# Antibody variants against ketohydroxyglutarate aldolase

The surface this antibody Fv covers on Kocuria ketohydroxyglutarate aldolase is mostly helical, bordered by loops and a strand, and mixes charged side chains with small ones.

Target sequence: MTVVVDDAHRTAMESVCTHLRAEGMHVDQVLAVLGLVTGELPAARLPAVRGVEGVAGVEEQREHRLPPPDAPVQ

Starting binder: VH: QVQLQQSGPRLVRPSQTLSLTCAISGDSISSTDHAWSWIRQSPSRGLEWLGRTFPLGSSRNKYAVSVESRITVNPDTSRNQFTLQLNSVTPEDTALYYCARQYFSNSYDIGFDYWGQGTLVTVSS VL: QSALTQPASVSGSPGQSITISCTGTSSNDISDSYVHWYQQHPDKAPKVLLYEDSKRPSGVSSRFSGSKSGNTASLTISGLQAEDQADYHCQSLDDTPHEVFGGGTKLTVL

Here is the predicted structure of the unmutated complex.
Amino acid sequence: MTVVVDDAHRTAMESVCTHLRAEGMHVDQVLAVLGLVTGELPAARLPAVRGVEGVAGVEEQREHRLPPPDAPVQ
Amino acid sequence: QVQLQQSGPRLVRPSQTLSLTCAISGDSISSTDHAWSWIRQSPSRGLEWLGRTFPLGSSRNKYAVSVESRITVNPDTSRNQFTLQLNSVTPEDTALYYCARQYFSNSYDIGFDYWGQGTLVTVSS
Amino acid sequence: QSALTQPASVSGSPGQSITISCTGTSSNDISDSYVHWYQQHPDKAPKVLLYEDSKRPSGVSSRFSGSKSGNTASLTISGLQAEDQADYHCQSLDDTPHEVFGGGTKLTVL
Repeated sequence: MTVVVDDAHRTAMESVCTHLRAEGMHVDQVLAVLGLVTGELPAARLPAVRGVEGVAGVEEQREHRLPPPDAPVQ
Repeated sequence: QVQLQQSGPRLVRPSQTLSLTCAISGDSISSTDHAWSWIRQSPSRGLEWLGRTFPLGSSRNKYAVSVESRITVNPDTSRNQFTLQLNSVTPEDTALYYCARQYFSNSYDIGFDYWGQGTLVTVSS
Repeated sequence: QSALTQPASVSGSPGQSITISCTGTSSNDISDSYVHWYQQHPDKAPKVLLYEDSKRPSGVSSRFSGSKSGNTASLTISGLQAEDQADYHCQSLDDTPHEVFGGGTKLTVL
């Protein structure tokens, strides 16, 4: 899953990320320059994540996923 | 050092409003990384999350379905505290009430990392 | 009753290992949710023991470990000590999402 952050919130990526985690998103990477947050999200939580202030959209990755941050090493 | 200090009455009559306050030291209620929750504990139901506030974030207050018609959680940024109001209480609301901070970071969710001391509230006539 | 199922009690002798389970329901499936664990001694508030299924906060002994497989999370305590006698709670998110707790497990060290 990739969350697209709107232009107005690109300077507040930390706050957007905090609220995504609070809605149950497993955040893998924060690509602040691109305004993107990647991670895992159960389908039941899509409406809650779309409602987070600063979220412009949620895109499902096709059949190729970004490598998840693994285990506690990260 | 972060501390959460609770205050409020310990005895409330049925049909009245239960009001509790949680004062924060060593942190700011205005922090964008923290949610501020009320959780209660009883022998029959264990720990039960009631609701939370994000006073300066984009997320709104959230409340557990079981109490959502009766509960309000209010931040008070000027006093660095937050409150619980639970209306129309019954004896089933008798419990040990905790306030708690939930800390998020860019990398992980730590859960409820600081808790108040607890306030045992009895609802009876 | 509780949204997550834990055994009501578990016991073990000093030096042994024990495991406490935390299982979601069909309406509270935890396979794709983080599970946190809290330790609560008598008359004390809970404190974070493990977060994000298996991560330990600073100051928590490596005797405490966690895992999750499908809809069941597990807390394992190795090398049991008398001070481990406490209540243990799991916590996760339901589908709404809202915060939900297990019913709690009382650990007795014999």

All structures and outcomes here come from computational prediction, and no binding was measured. Binder residues are labelled HC (heavy chain) or LC (light chain), and unlabelled residues are the target's. Numbering is sequential along each chain. Each variant is built on and compared with the reference, the best design so far.

## 1. HC Y108D and D109N

In CDR-H3, HC Tyr108 and HC Asp109 both graze target Arg21. Do these edits favour or disfavour binding? They do neither in the prediction, so the starting design remains the reference.

HC Asp108 makes no lasting contact, HC Asn109 still grazes Arg21, and HC Ser107 loses its backbone hydrogen bond to that arginine. Both edited positions seem peripheral.

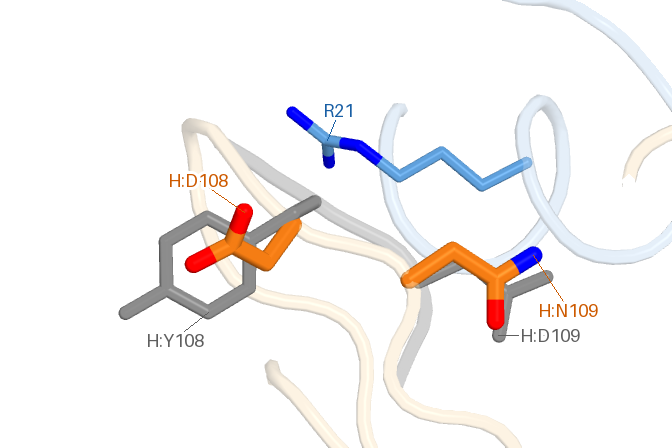
HC Y108D and D109N near Arg21, with old side chains gray, new ones orange and target residues blue. The close-ups each come from a single predicted structure, whose polar contacts are dashed; some don't hold up in repeat predictions, and the text doesn't count them.

## 2. HC D33N and R52F

HC Asp33 in CDR-H1 hydrogen-bonds to Thr18 near the like-charged Glu14, while HC Arg52 in CDR-H2 brushes Ala22 and Glu23. Would these edits disrupt binding? Yes, predicted binding is severely disrupted.

The antibody cannot be placed reliably, and this pair alone cannot show which edit is responsible.

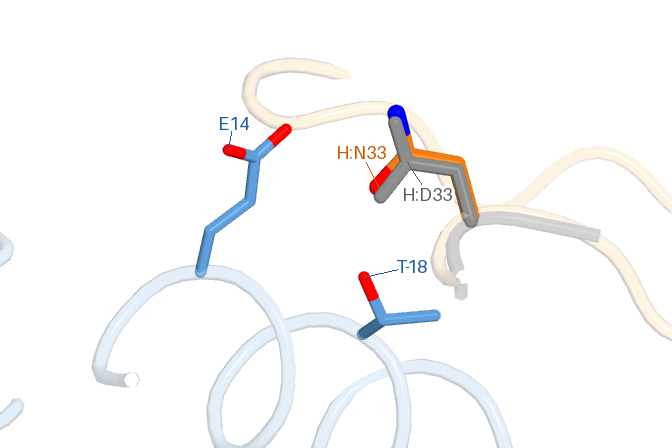
HC D33N overlaid on the reference pose, with Glu14 and Thr18.

## 3. LC S33R

LC Ser33 in CDR-L1 hydrogen-bonds to Arg45. Should you prioritize arginine here? No, deprioritize it; predicted binding falls sharply.

No dependable pose emerges. A long, positive side chain may crowd and repel Arg45.

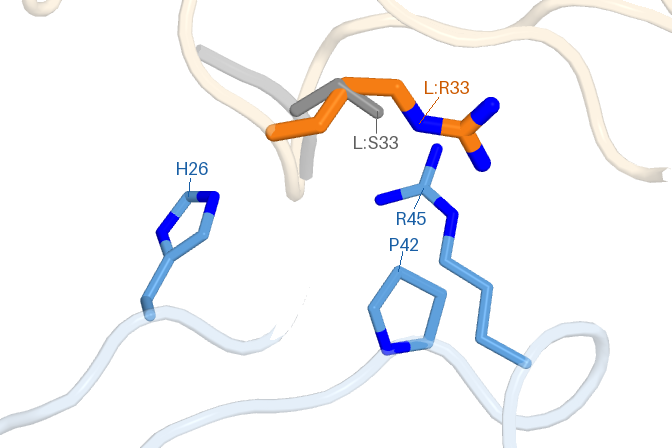
LC S33R overlaid on the reference pose, with His26, Pro42 and Arg45.

## 4. HC N106G

HC Asn106 in CDR-H3 rests against Glu14 and makes a backbone hydrogen bond to Arg21. Does glycine favour or disfavour binding? It is predicted to do neither, and the edit is not kept.

The Glu14 contact goes but the backbone bond survives, suggesting that the side chain adds little.

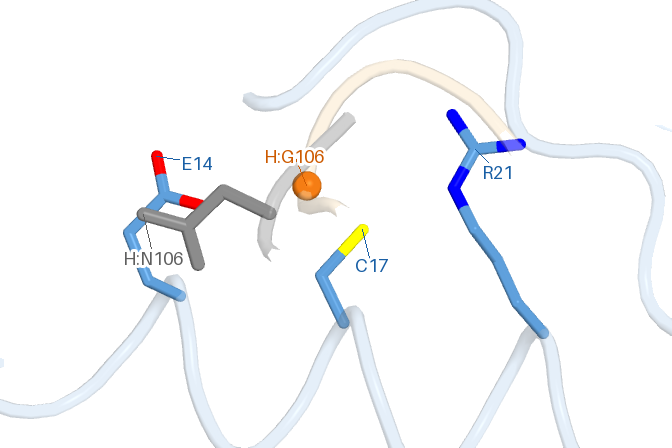
HC N106G with Glu14, Cys17 and Arg21.

## 5. HC R52F

HC Arg52, lightly touching Ala22 and Glu23, now changes alone. Would phenylalanine disrupt binding? Yes, modelled binding suffers badly.

Again the pose is uncertain, perhaps because a positive charge is lost near Glu23. This edit could account for variant 2, leaving the effect of HC D33N unknown.

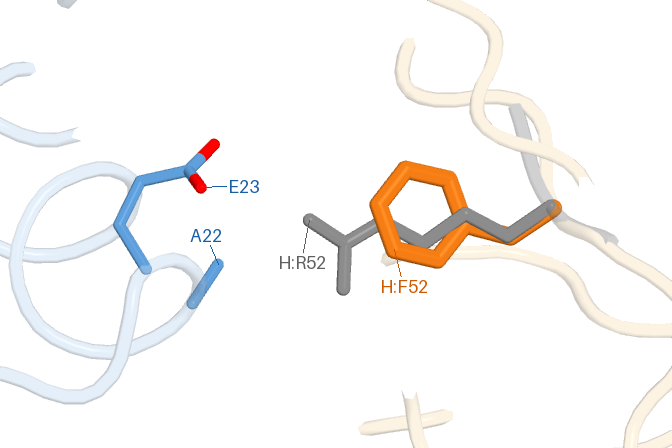
HC R52F overlaid on the reference pose, with Ala22 and Glu23.

## 6. HC R60Q

HC Arg60 in CDR-H2 has no stable contact with the target. Does glutamine deserve priority? Yes, predicted binding rises, and this variant becomes the reference.

HC Gln60 settles against His19 and Val52. A shorter, neutral side chain may fit this patch more easily.

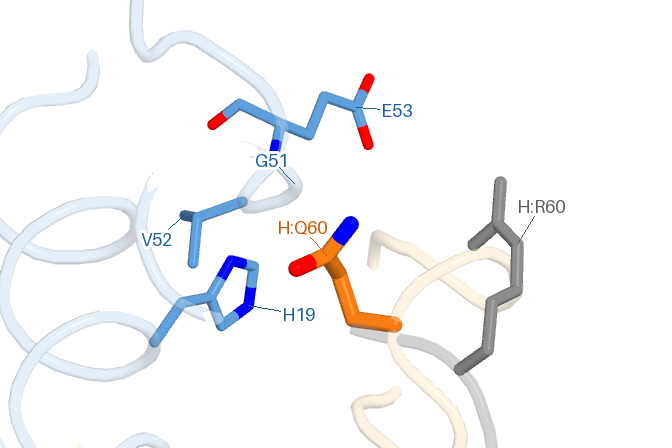
HC R60Q with His19, Gly51, Val52 and Glu53.

## 7. HC G57S and LC D32Y

HC Gly57 in CDR-H2 skims Glu53. LC Asp32 in CDR-L1 lies against Pro42 and makes a backbone hydrogen bond to His26. Does the pair favour or disfavour binding? It favours binding in the prediction, and both edits enter the reference.

HC Ser57 only brushes Ser15, His19 and Glu53. LC Tyr32 keeps the old contacts, hydrogen-bonds to the backbones of His26 and Glu40, and packs against His26, Glu40 and Leu41. That broad footprint could explain the gain, but neither edit is tested alone.

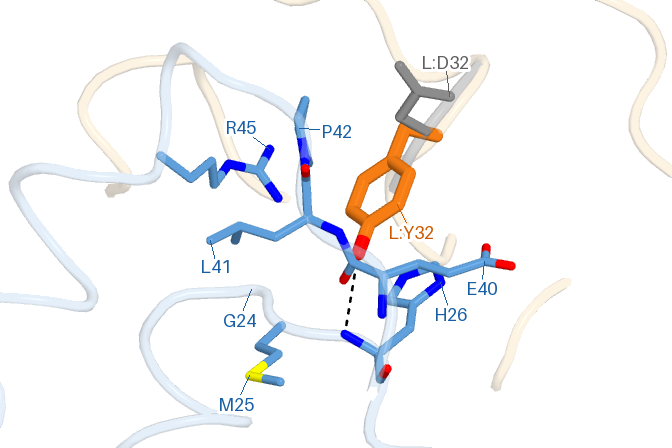
LC D32Y with His26, Glu40, Leu41 and Pro42.

## 8. LC D94W

LC Asp94 in CDR-L3 has only glancing contact with Arg45 in the reference. Would tryptophan disrupt binding? Yes, computed binding weakens.

The ring also just grazes Arg45. Elsewhere, Arg45 gains a backbone hydrogen bond with LC Leu93 and a salt bridge with LC Asp95, and HC Gln60 reaches Glu53. These gains do not explain the decline.

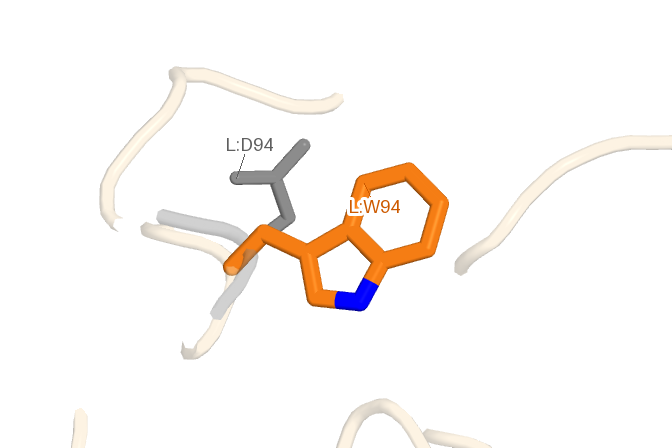
LC D94W, with no target residue close enough to draw.

## 9. LC Y32D and P97G

LC Tyr32 spans His26 and Glu40 to Pro42, while LC Pro97 in CDR-L3 sits against Glu23, Arg45 and Ala48. Should you prioritize this pair? No, binding is expected to fall.

LC Asp32 retains only Pro42, and LC Gly97 scarcely meets Glu23 and Arg45. Lost packing at either position may be responsible.

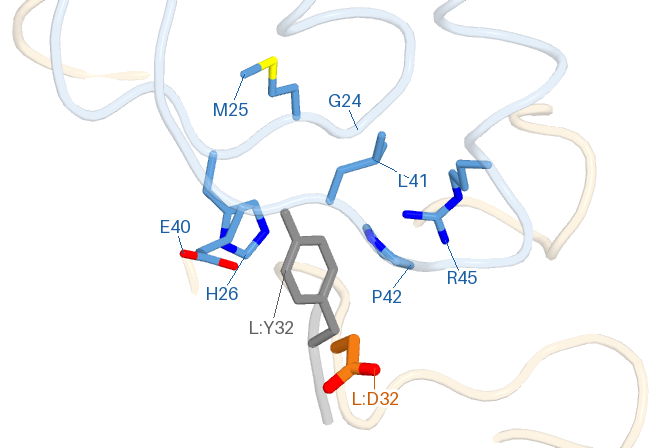
LC Y32D with His26, Glu40, Leu41 and Pro42.

## 10. HC Q60F

HC Gln60 leans on His19. Does phenylalanine favour or disfavour binding? It strongly disfavours predicted binding.

The ring covers His19, Val52 and Glu53, and LC Glu52 gains a salt bridge with Arg21, so contacts alone do not explain the loss. A rigid, nonpolar ring may suit this partly polar patch poorly.

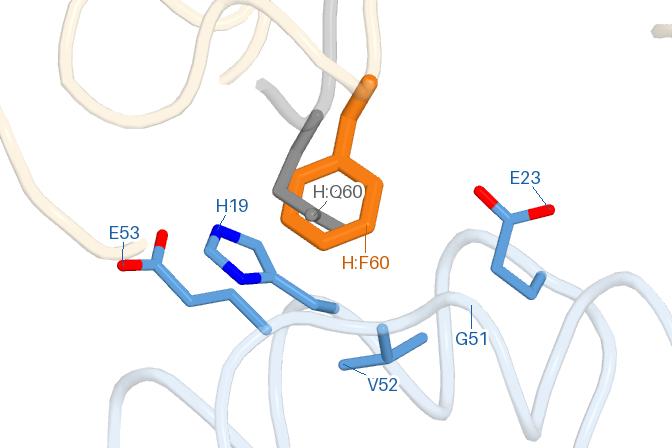
HC Q60F with His19, Val52 and Glu53.

## 11. HC F104M

HC Phe104 in CDR-H3 lies across Thr18, Arg21 and Ala22. Would methionine disrupt binding? Yes, modelled binding drops.

Methionine meets the same residues and adds a backbone hydrogen bond to Thr18, while HC Gln60 gains contact with Glu53. A flat ring probably fits this helix face better than a flexible chain.

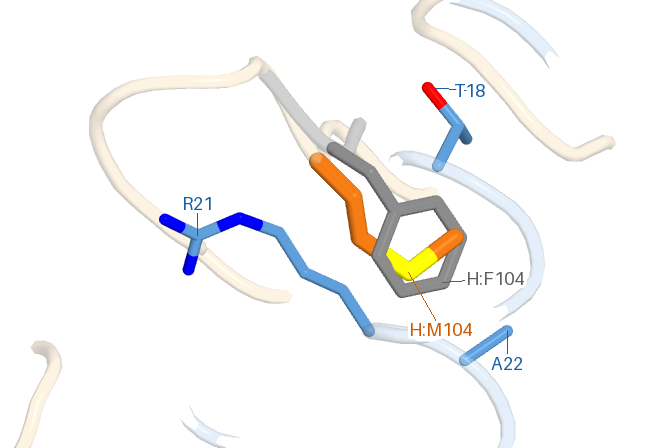
HC F104M with Thr18, Arg21 and Ala22.

## 12. HC F104L and LC S33Y

HC Phe104 covers Thr18, Arg21 and Ala22, and LC Ser33 hydrogen-bonds to Arg45. Is this pair worth prioritizing? No, predicted binding falls steeply.

HC Leu104 keeps the same partners. LC Tyr33 keeps the hydrogen bond and presses on Gly24 and Arg45, while LC Asp95 gains Arg45 contacts, including a salt bridge. The contacts leave the loss unexplained, and either edit could contribute.

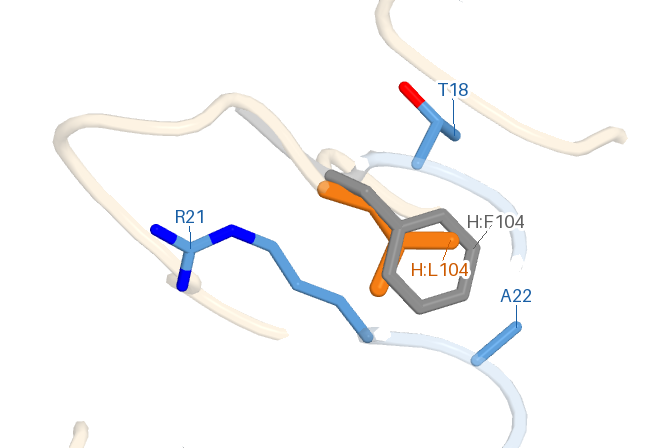
HC F104L with Thr18, Arg21 and Ala22.

## 13. HC H34S

HC His34 in CDR-H1 only just reaches Thr18. Does serine favour or disfavour binding? It favours predicted binding and joins the reference.

Serine touches Thr18 just as lightly, and HC Ser105 loses its backbone hydrogen bond to Arg21. The contacts offer no explanation, though a smaller residue might let nearby loops settle.

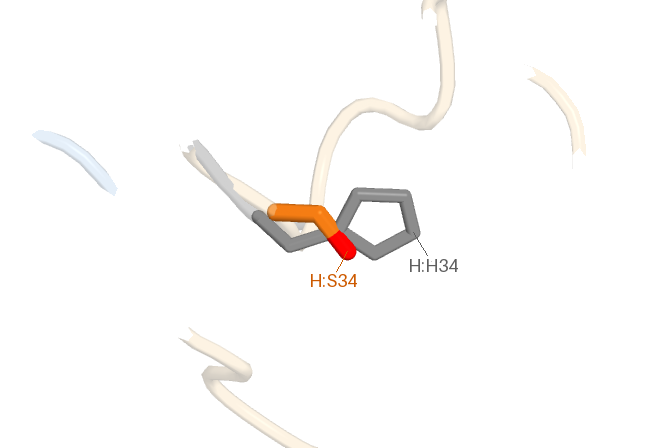
HC H34S, with no target residue close enough to draw.

## 14. HC S57M

HC Ser57 brushes Ser15, His19 and Glu53. Would methionine disrupt binding? Yes, binding is predicted to weaken.

Methionine packs against His19 and Glu53, where a long, greasy side chain may displace water from polar groups without compensating them.

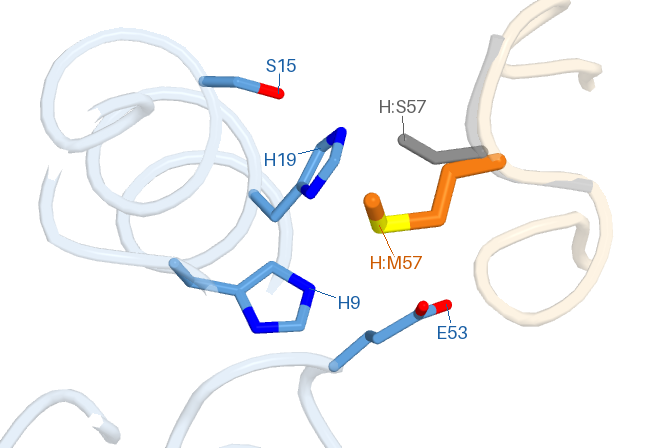
HC S57M with Ser15, His19 and Glu53.

## 15. HC S34Q and F54D

HC Ser34 grazes Thr18, while HC Phe54 in CDR-H2 covers Thr18, His19 and Ala22. Should you prioritize these edits? No, computed binding falls heavily.

No trustworthy pose remains. Trading a packed ring for a charge is a plausible cause, but renewed bulk at HC position 34 may also matter.

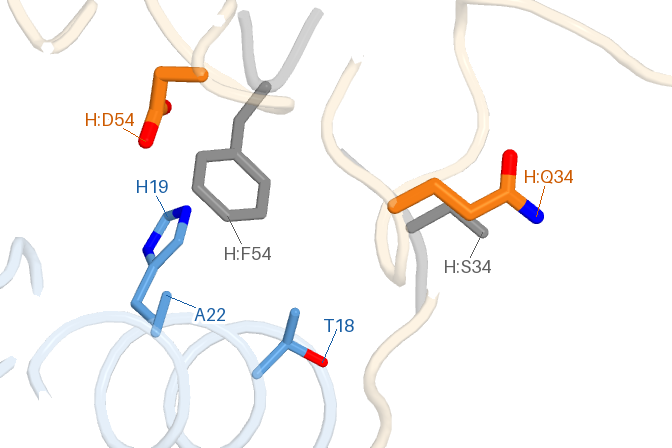
HC F54D and S34Q with Thr18, His19 and Ala22.

## 16. HC Q60V

HC Gln60 rests on His19 and Val52. Does valine favour or disfavour binding? It greatly disfavours binding in the model.

Valine holds no steady contact, and HC Ser59 loses its hydrogen bond to Glu53, although HC Thr32 gains contact with Ser15. Taken with arginine and phenylalanine, this suggests that the position needs both reach and a neutral, polar tip.

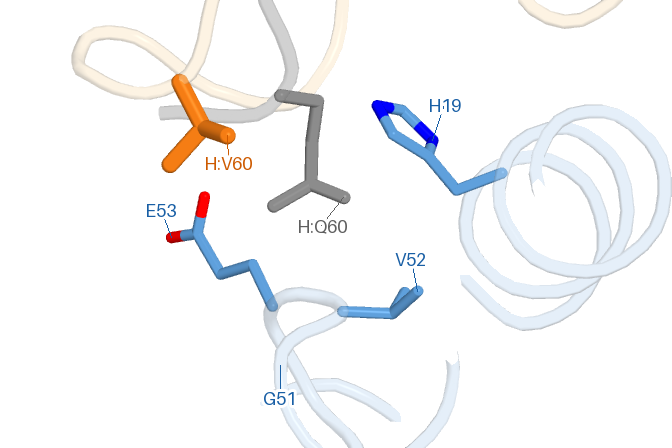
HC Q60V with His19, Gly51, Val52 and Glu53.

## 17. LC L93E

LC Leu93 in CDR-L3 lightly contacts Ala22, Glu23, Gly24 and Arg45. Would glutamate disrupt binding? Yes, the predicted disruption is large.

Glutamate gains a salt bridge and a backbone hydrogen bond with Arg45, but HC Arg52 loses its salt bridge with Glu23 and LC Pro97 leaves Ala48. Extra negative charge near Glu23 may unsettle this network.

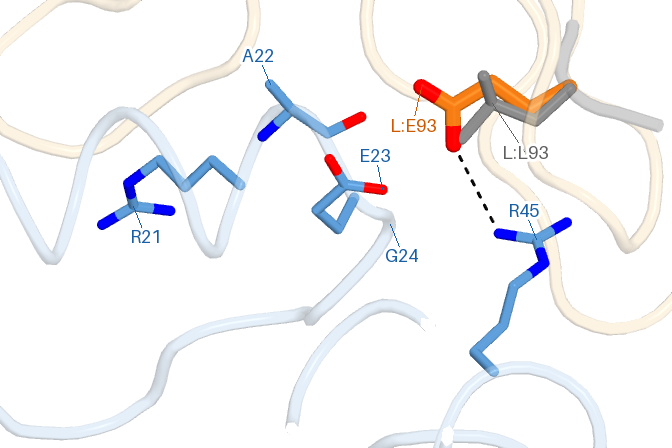
LC L93E with Ala22, Glu23, Gly24 and Arg45.

## The overall best design

Variant 13 ranks highest, with far better predicted binding than the start and a confidently modelled interface. It carries HC H34S, HC G57S, HC R60Q and LC D32Y.

Final binder: VH: QVQLQQSGPRLVRPSQTLSLTCAISGDSISSTDSAWSWIRQSPSRGLEWLGRTFPLSSSQNKYAVSVESRITVNPDTSRNQFTLQLNSVTPEDTALYYCARQYFSNSYDIGFDYWGQGTLVTVSS VL: QSALTQPASVSGSPGQSITISCTGTSSNDISYSYVHWYQQHPDKAPKVLLYEDSKRPSGVSSRFSGSKSGNTASLTISGLQAEDQADYHCQSLDDTPHEVFGGGTKLTVL

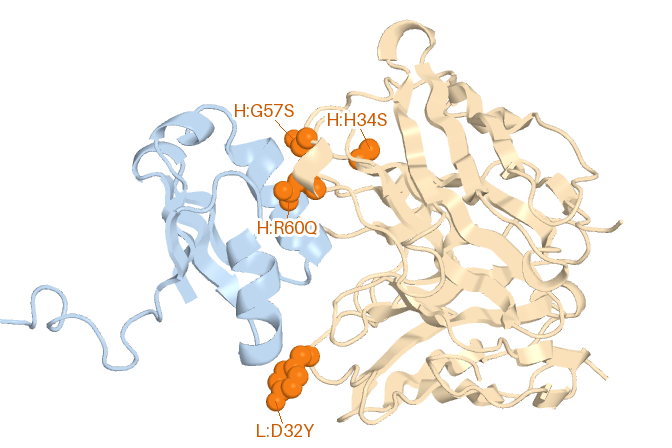
The final complex, with the target pale blue, the binder pale orange and side chains that differ from the start as orange spheres.

## What this target wants

The predictions favour aromatic rings, HC Phe54 and HC Phe104, on the helix face from Thr18 to Ala22. Beside them, the positive HC Arg52 and framework HC Lys62 pair with Glu23, and the neutral, polar HC Gln60 reaches His19 and Val52. Small residues are preferred at HC positions 34 and 57.

Across the interface, the favoured designs place LC Tyr32 by His26 and Pro42, the small LC Ser33 by Arg45, and LC Pro97 against Glu23, Arg45 and Ala48. Support for HC Phe54, LC Tyr32 and LC Pro97 rests on contacts and paired edits only.

The predictions argue against bulky residues at LC positions 33 and 94, negative charge at LC position 93, and hydrophobic replacements at HC positions 52, 57 and 60. Added contacts alone are a poor guide, since several variants gain them while predicted binding falls.